Interviewer: The target is a DUF5615 domain-containing protein from Bacteroidota: MKVLLDENIDIRFRNAFDNTGHEVFTVRYMGWNGIKNGQLLRLMQQEAFDVLIAVDKNLPYQQNADTLPVSVLILDVRKNVLTQLQLFVPLILERLANDLPKEMATLRIA

The starting binder is an antibody Fv, numbered sequentially along each chain: VH: EVQLVQSGPELKKPGASVKVSCKASGYIFDFYIINWVRQAPGQGLEWMGWIRSFDSEFTYADDFKGRFVFSLDTSVSTAYLQISSLKAEDTAVYYCERRPAHFNWGQGTLVTVSS VL: DIQVTQSPSSLSASVGDRVTITCITSTDTFAMFNWYQQKPGKVPKLLISGSKSLQPGVPSRFSGSGSGTDFTLTISSLQPEDVATYYCLQLYDELLTFGQGTKVEIK

Predicted structure:
């Protein structure tokens, strides 16, 4: 899948997806820093991205749509730091191995 | 399809100014970075800087701060590079490029500066 | 500024040879790294984005690899139409840096 890591995810997190078969890009690489989420998703669709990975739990409340242009995975991290983000890698990869509906989903570690 | 069409070649004398245009089509102009890249005859590629419209962000490489000015006209989806006080060493092909690049380079504009 | 060292500056190889071009950066670029091809008298063309993503229409004999600071462009079987100068670009820093270029020729 073609994956975008949201602006506030530690850029080092991209390296966790090396050799997974997925194309993983950052907002910084795309030059899309500061673009609001609604417009960001449209740009992602235009560039044929499959999914946005984000950490902001309030993102779903900022979107007013039943169907999104791309899938969105929200990581329910305790702290937005690399070591906590890395714990989600197996769960992210499991979701990317299956069809993703074009909607927001929150990922949690029990 | 994404296209970047640049203005034609320019022949200038030292001390003059030039304005190179780069007209874009096939995408949402405001939200993509336009890079400017220089290539002097027989030399490699040099990144000059970038500009983007929606938040008025830009960056110039150190060697291009001063006489080089990027601008945009979003009403016609066009980026501009203006070079003032031209020197012979400014002789080069100047490219515009959309970031991230997918075959989205302009065709280049040769600027020749000679006495 | 991130330093980028591209090697070799030029090479000569026979048709069918495996060709390898290397770029080394002064710091990790987190796959924010591109490869470009410039044929004589032509505009540069993006071959590989994000260190290893092959662009549409680019022959499968081209591949990109690398981790950390070492990045490699490989042509598995050199063809006559691959005569060009190849450049890498780091896009991690605010200030972007091209490699110096590698001129590839046929023996």
């Amino acid at each position: 899948m073609k994956v975008l890591l949201d602006e506030n995810i530690d850029i080092r997190f991209r390296n966790a997806f090396d050799n997974t078969g997925h194309e993983v890009f950052t907002v910084r690489y795309m030059g899309w820093n500061g673009i609001k989420n609604g417009q960001l998703l449209r740009l992602m669709q235009q560039e044929a991205f499959d999914v946005l990975i984000a950490v902001d739990k309030n993102l779903p409340y900022q979107q007013n749509a039943d169907t999104l242009p791309v899938s969105v995975l929200i990581l329910d991290v305790r702290k937005n730091v690399l070591t906590q983000l890395q714990l989600f890698v197996p769960l992210i990869l499991e979701r990317l191995a299956n069809d993703l509906p074009k909607e927001m989903a929150t990922l949690r570690i029990a | 399809e994404v296209q970047l069409v640049q203005s034609g070649p320019e022949l200038k004398k030292p001390g003059a100014s030039v304005k190179v245009s780069c007209k874009a089509s096939g995408y949402i102009f405001d939200f993509y970075i336009i890079n400017w890249v220089r290539q002097a005859p027989g030399q490699g590629l040099e990144w000059m800087g970038w500009i983007r419209s929606f938040d008025s962000e830009f960056t110039y490489a150190d060697d291009f701060k001063g006489r080089f000015v990027f601008s945009l006209d979003t009403s016609v989806s066009t980026a501009y590079l203006q070079i003032s006080s031209l020197k012979a060493e400014d002789t080069a092909v100047y490219y515009c490029e959309r970031r991230p690049a997918h075959f989205n380079w302009g065709q280049g504009t040769l600027v020749t500066v000679s006495s | 500024d991130i330093q980028v060292t591209q090697s070799p500056s030029s090479l000569s190889a026979s048709v069918g040879d495996r060709v390898t071009i290397t770029c080394i950066t002064s710091t990790d670029t987190f796959a924010m790294f591109n490869w470009y091809q410039q044929k004589p008298g032509k505009v540069p063309k993006l071959l590989i984005s994000g260190s290893k993503s092959l662009q549409p229409g680019v022959p499968s004999r081209f591949s990109g690899s690398g981790s950390g600071t070492d990045f490699t462009l490989t042509i598995s079987s050199l063809q006559p139409e691959d005569v060009a100068t190849y450049y890498c670009l780091q896009l991690y820093d605010e200030l972007l840096t091209f490699g110096q270029g590698t001129k590839v020729e046929i023996k």

Where does it sit?

Designer: The heavy chain covers the target's G31 to I35 loop and the helical residues Q39, L43 and E47. The light chain meets target I11, R12, R14 and R28, and both chains reach Y29. All structures here are models, so every effect on binding is a prediction, not a measurement.

Interviewer: What happens with light-chain A31->Q in CDR-L1 and S53->I in CDR-L2?

Designer: The variant is predicted to bind more weakly. Light-chain A31 rests against target R14, and S53 hydrogen-bonds to target E23, which isoleucine's side chain cannot do. The variant cannot be placed reliably, so its contacts offer no explanation. The starting design remains the parent.

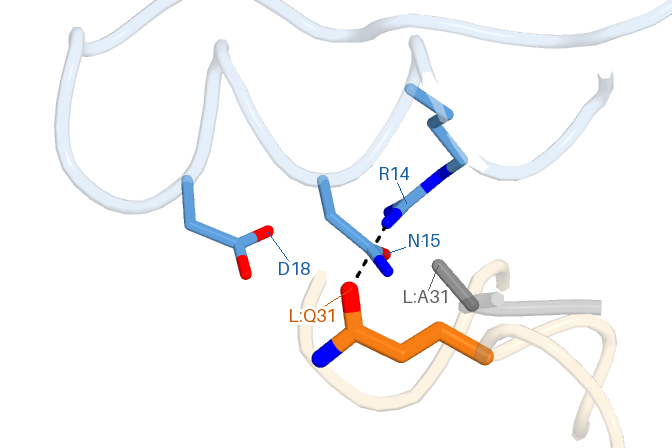
Light-chain A31->Q near target R14, N15 and D18, with the old side chain gray, the new one orange and the target blue. In every panel, a dashed line is a polar contact in that particular model; the text goes by what most predictions agree on, which may be fewer bonds.

Interviewer: And S49->N, in the light-chain framework?

Designer: It is predicted to be strongly deleterious. The serine only grazes target F25 and Y29. A polar amide may suit that aromatic patch poorly, but the new pose is too uncertain to tell.

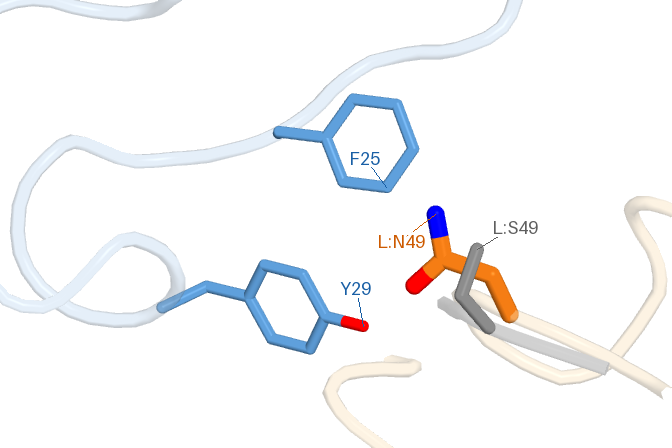
Light-chain S49->N, overlaid on the parent's pose, with target F25 and Y29.

Interviewer: What about heavy-chain F31->I and Y32->I, in CDR-H1?

Designer: The pair is expected to enhance affinity, and becomes the parent. Heavy-chain F31 lies against target I35, Q39 and L43, while Y32 meets target W32 and L43 and hydrogen-bonds to E47. With the swaps the binder shifts: heavy-chain I31 contacts target R42 and L43, its backbone bonds to Q46, and heavy-chain I32 has no consistent partner. Smaller hydrophobic side chains may let the loop settle better against the helix, though neither swap can be credited alone.

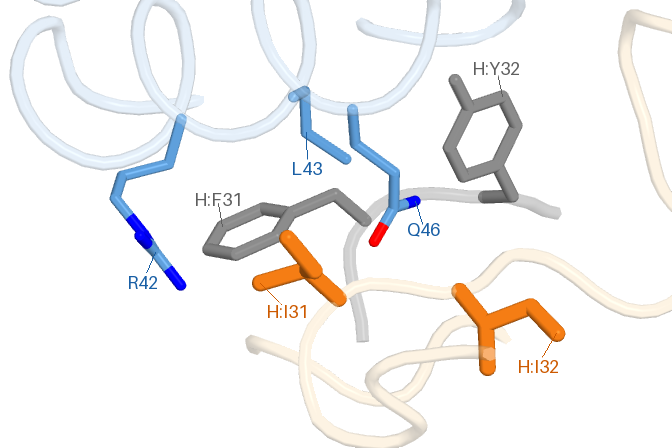
Heavy-chain F31->I and Y32->I, with the old binder overlaid on the new pose, beside target R42, L43 and Q46.

Interviewer: How do heavy-chain R52->Y and light-chain A31->D fare?

Designer: They are predicted to weaken binding. Heavy-chain R52, in CDR-H2, hydrogen-bonds to the backbone of target G31 and N33. Tyrosine instead leans on target I35, which heavy-chain F54 stops contacting. The aspartate only skims target R14 and N15, so the lost backbone bonds seem the likelier cost.

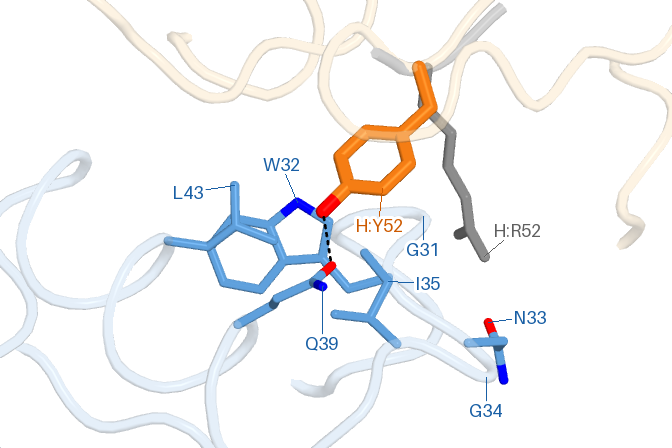
Heavy-chain R52->Y beside target G31 to I35, Q39 and L43.

Interviewer: What of heavy-chain R99->Q in CDR-H3, with light-chain F30->G in CDR-L1?

Designer: The calculation disfavors them. Heavy-chain R99 bonds to the backbone of target Y29 and lies along M30 and G31; the shorter glutamine hardly reaches them. Glycine gives up the ring's contact with target I11 and R12. Light-chain Y92 also loses target R28, and new contacts, including a salt bridge from light-chain D93 to that arginine, apparently fail to compensate.

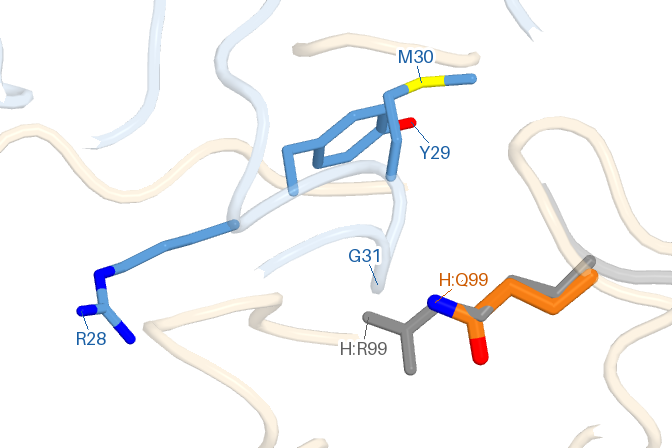
Heavy-chain R99->Q with target R28, Y29, M30 and G31.

Interviewer: Suppose heavy-chain R52->M comes with light-chain Y92->N, in CDR-L3?

Designer: That variant is predicted to bind much more weakly. Methionine cannot donate arginine's hydrogen bonds to the target loop. Light-chain Y92 covers target I11 and R28 and bonds to R28 through its backbone, whereas asparagine keeps only a faint touch there. Both chains lose contacts, so the cost may be shared.

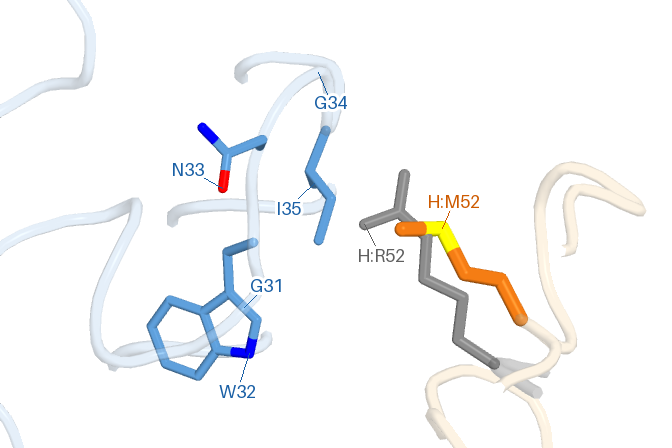
Heavy-chain R52->M beside the target loop from G31 to I35.

Interviewer: And heavy-chain R52->T with light-chain S49->F?

Designer: These are expected to reduce affinity. Threonine makes no lasting contact with the target, while the phenylalanine gains one with target F25. Every replacement of heavy-chain R52 so far loses the backbone bonds, which suggests they matter, although each comes with a second swap.

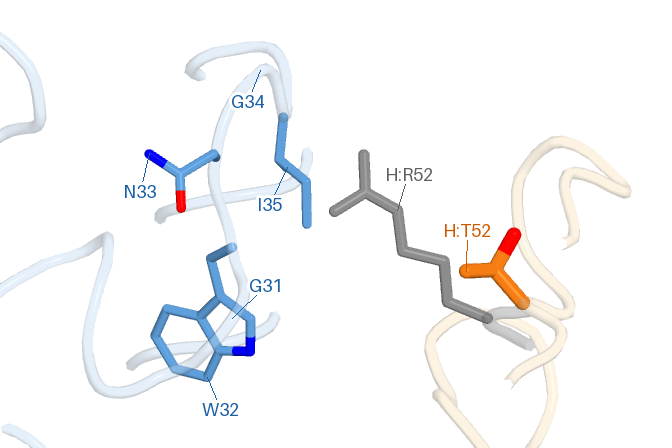
Heavy-chain R52->T beside target G31, W32, N33, G34 and I35.

Interviewer: What does heavy-chain A101->T do in CDR-H3?

Designer: It is predicted to be neutral. Alanine has no regular target partner, whereas threonine touches target M30 and hydrogen-bonds to E47. The added contacts bring no evident gain, and the parent stays.

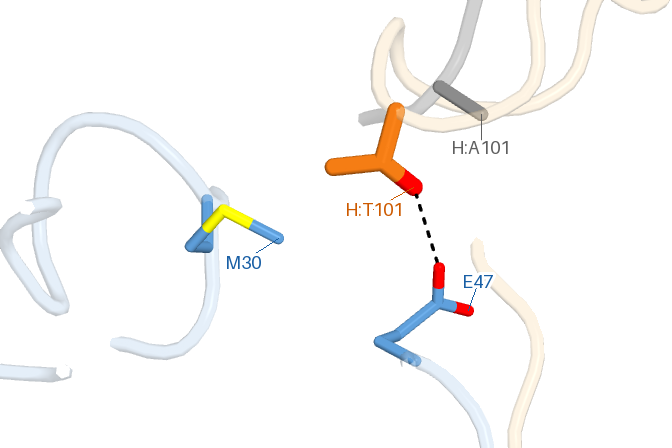
Heavy-chain A101->T with target M30 and E47.

Interviewer: How about heavy-chain R99->M?

Designer: This swap is predicted to weaken binding. Methionine loses the bond to target Y29's backbone and only brushes M30 and G31. Since glutamine also fails to keep these contacts, the position probably needs both arginine's reach and its hydrogen-bonding tip.

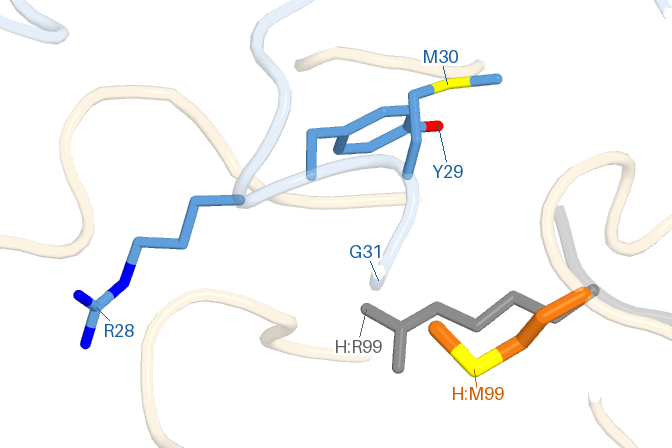
Heavy-chain R99->M against target R28 to G31.

Interviewer: Where do light-chain F30->V and S49->I lead?

Designer: Predicted affinity is essentially unchanged. Valine keeps the contacts with target I11 and R12, unlike glycine, and isoleucine reaches target F25, which serine does not in this parent. Light-chain M32 trades target I11 and R28 for R14 and F25, and heavy-chain I31 loses its bond to target Q46. Gains and losses may cancel.

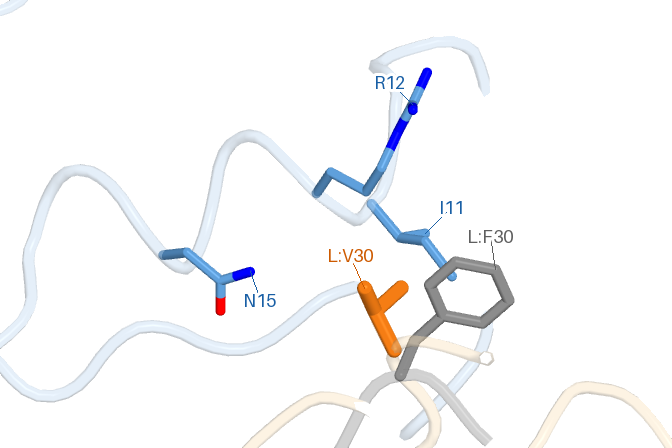
Light-chain F30->V with target I11, R12 and N15.

Interviewer: What about heavy-chain Y27->L in CDR-H1 and F54->Y in CDR-H2?

Designer: The calculation rates them about level with the parent. Leucine retains little of tyrosine's contact with target Q46. At heavy-chain position 54, the ring still meets target I35 and Q39, loses L43, and gains a hydrogen bond to the backbone of K36. Neither swap is kept.

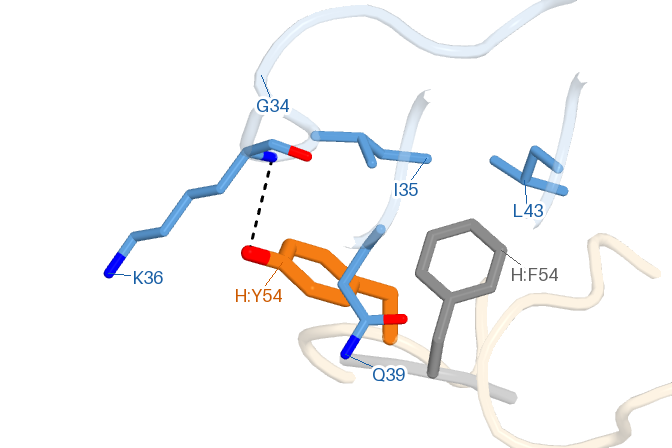
Heavy-chain F54->Y among target G34, I35, K36, Q39 and L43.

Interviewer: And heavy-chain P100->S, in CDR-H3?

Designer: It is predicted to strengthen binding, and joins the parent. Proline sits against target M30 and E47, which serine touches only lightly. The gains appear elsewhere: heavy-chain I33 meets target G31, heavy-chain A101 reaches target F25, and heavy-chain H102 bonds to target E23. Removing proline's backbone constraint plausibly lets the loop fit better.

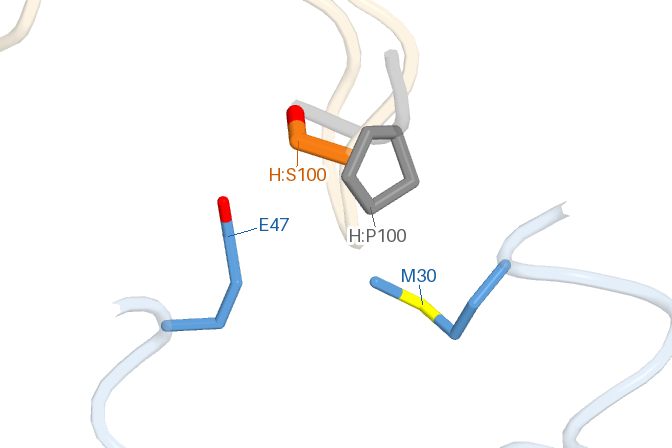
Heavy-chain P100->S with target M30 and E47.

Interviewer: What happens when heavy-chain D30->A, in CDR-H1, accompanies A101->T?

Designer: The variant is predicted to bind more tightly, and is the new parent. The aspartate only grazes target Q46, and its replacement makes no dependable contact. Heavy-chain position 101 goes from touching target F25 to nestling among K2, F25, M30 and F49, with a hydrogen bond to K2, although heavy-chain H102 loses target E23. Threonine's methyl and hydroxyl suit such a mixed pocket. Its earlier neutral result suggests it needs the neighboring serine, but D30->A could also account for the gain.

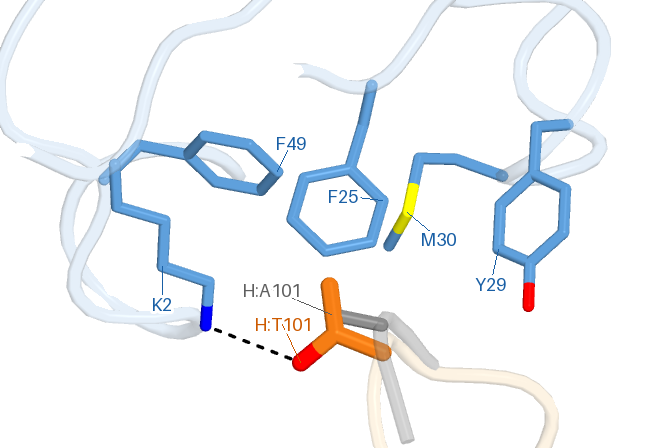
Heavy-chain A101->T with target K2, F25, Y29, M30 and F49.

Interviewer: How do heavy-chain S100->N and F103->Y, both in CDR-H3, turn out?

Designer: They are expected to reduce affinity sharply. Asparagine, like serine, only skims target M30 and E47, and either ring lies against target Y29. The contacts do not explain so large a drop. The extra bulk or polarity may be hard to accommodate.

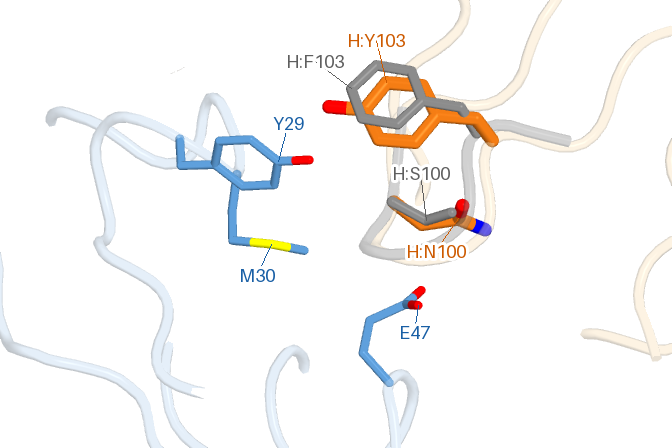
Heavy-chain S100->N and F103->Y with target Y29, M30 and E47.

Interviewer: What of light-chain M32->E in CDR-L1, with S53->I?

Designer: The pair is predicted to be deleterious. Methionine spans target I11, R28 and Y29. Glutamate keeps Y29 and forms a salt bridge with R14, but leaves I11 and R28. Isoleucine adds only a glancing contact with target R14. The charge pair may not repay the lost hydrophobic packing, though S53->I, present in an earlier disfavored variant, could contribute.

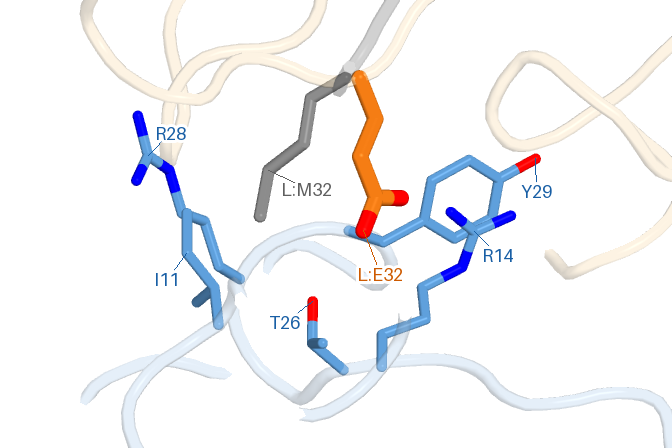
Light-chain M32->E with target I11, R14, T26, R28 and Y29.

Interviewer: And heavy-chain I32->F with light-chain A31->Q?

Designer: Together they are predicted to be neutral. In this parent, heavy-chain I32 fits against target W32, L43 and E47, and phenylalanine does not hold those contacts. Glutamine hydrogen-bonds to target N15 where alanine has no partner, perhaps offsetting the loss.

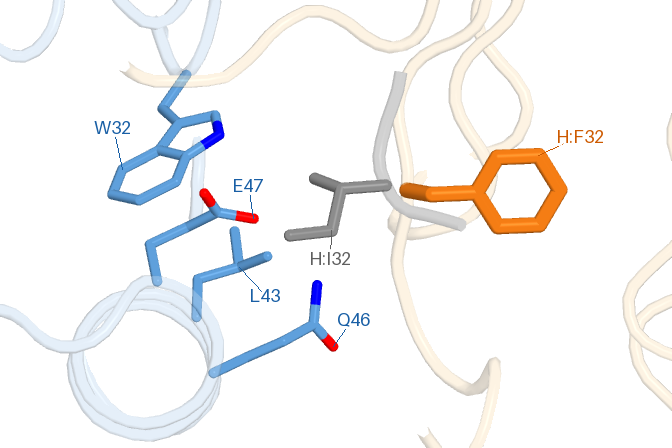
Heavy-chain I32->F with target W32, L43, Q46 and E47.

Interviewer: What if heavy-chain I32->F is paired with its neighbor, I33->R?

Designer: The calculation strongly disfavors that. Here phenylalanine keeps target W32, L43 and E47, and arginine touches target G31 as isoleucine does. However, heavy-chain R52 loses its bond to target N33, and heavy-chain F54 loses target W32 and L43. Given the preceding neutral result, I suspect the long, charged arginine disturbs CDR-H2, but it is not tested alone.

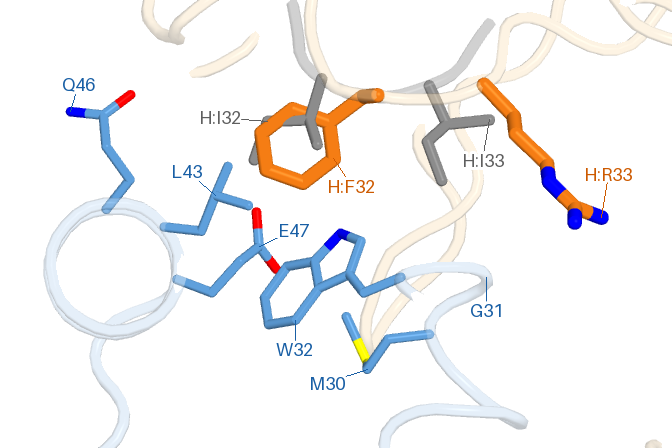
Heavy-chain I32->F and I33->R with target M30, G31, W32, L43, Q46 and E47.

Interviewer: Which design comes out best overall?

Designer: The one carrying heavy-chain D30->A, F31->I, Y32->I, P100->S and A101->T, with the light chain unchanged. It is predicted to bind much more tightly than the start, and its interface is modeled with confidence.

Its sequence is: VH: EVQLVQSGPELKKPGASVKVSCKASGYIFAIIIINWVRQAPGQGLEWMGWIRSFDSEFTYADDFKGRFVFSLDTSVSTAYLQISSLKAEDTAVYYCERRSTHFNWGQGTLVTVSS VL: DIQVTQSPSSLSASVGDRVTITCITSTDTFAMFNWYQQKPGKVPKLLISGSKSLQPGVPSRFSGSGSGTDFTLTISSLQPEDVATYYCLQLYDELLTFGQGTKVEIK

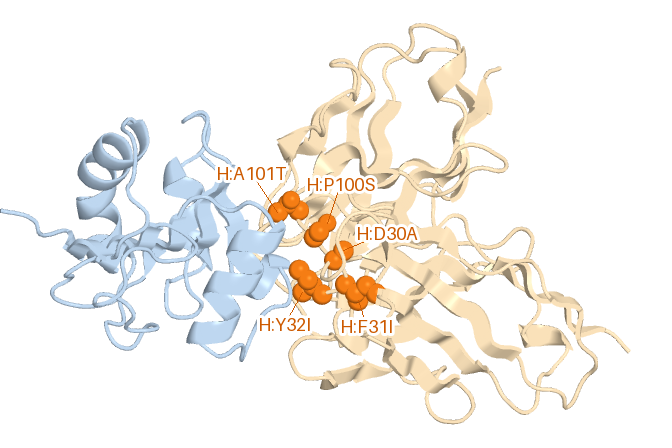
The final complex, with the target pale blue, the binder pale orange and side chains that differ from the start as orange spheres.

Interviewer: So what does this target want from a binder?

Designer: The predictions favor arginines at heavy-chain positions 52 and 99, bonding to the target's backbone between R28 and N33, while heavy-chain R98 pairs with target E47. They favor isoleucines at heavy-chain 31 and 32 and a ring at 54, beside the target's hydrophobic W32, I35 and L43. In CDR-H3, they favor serine at 100 with threonine at 101, reaching the pocket of target K2, F25, M30 and F49.

On the light chain, they favor hydrophobic cover for target I11, R12 and R28: phenylalanine or perhaps valine at 30, methionine at 32 and tyrosine at 92. Target Y29 stays enclosed by heavy-chain F103 and light-chain M32, N34 and L91.

The clearest swaps to avoid, by these predictions, are heavy-chain R99->M and light-chain S49->N. Paired swaps also caution against replacing heavy-chain R52, putting arginine at heavy-chain 33, enlarging heavy-chain 100 and 103 together, or giving up the light chain's hydrophobic cover, even for a new salt bridge.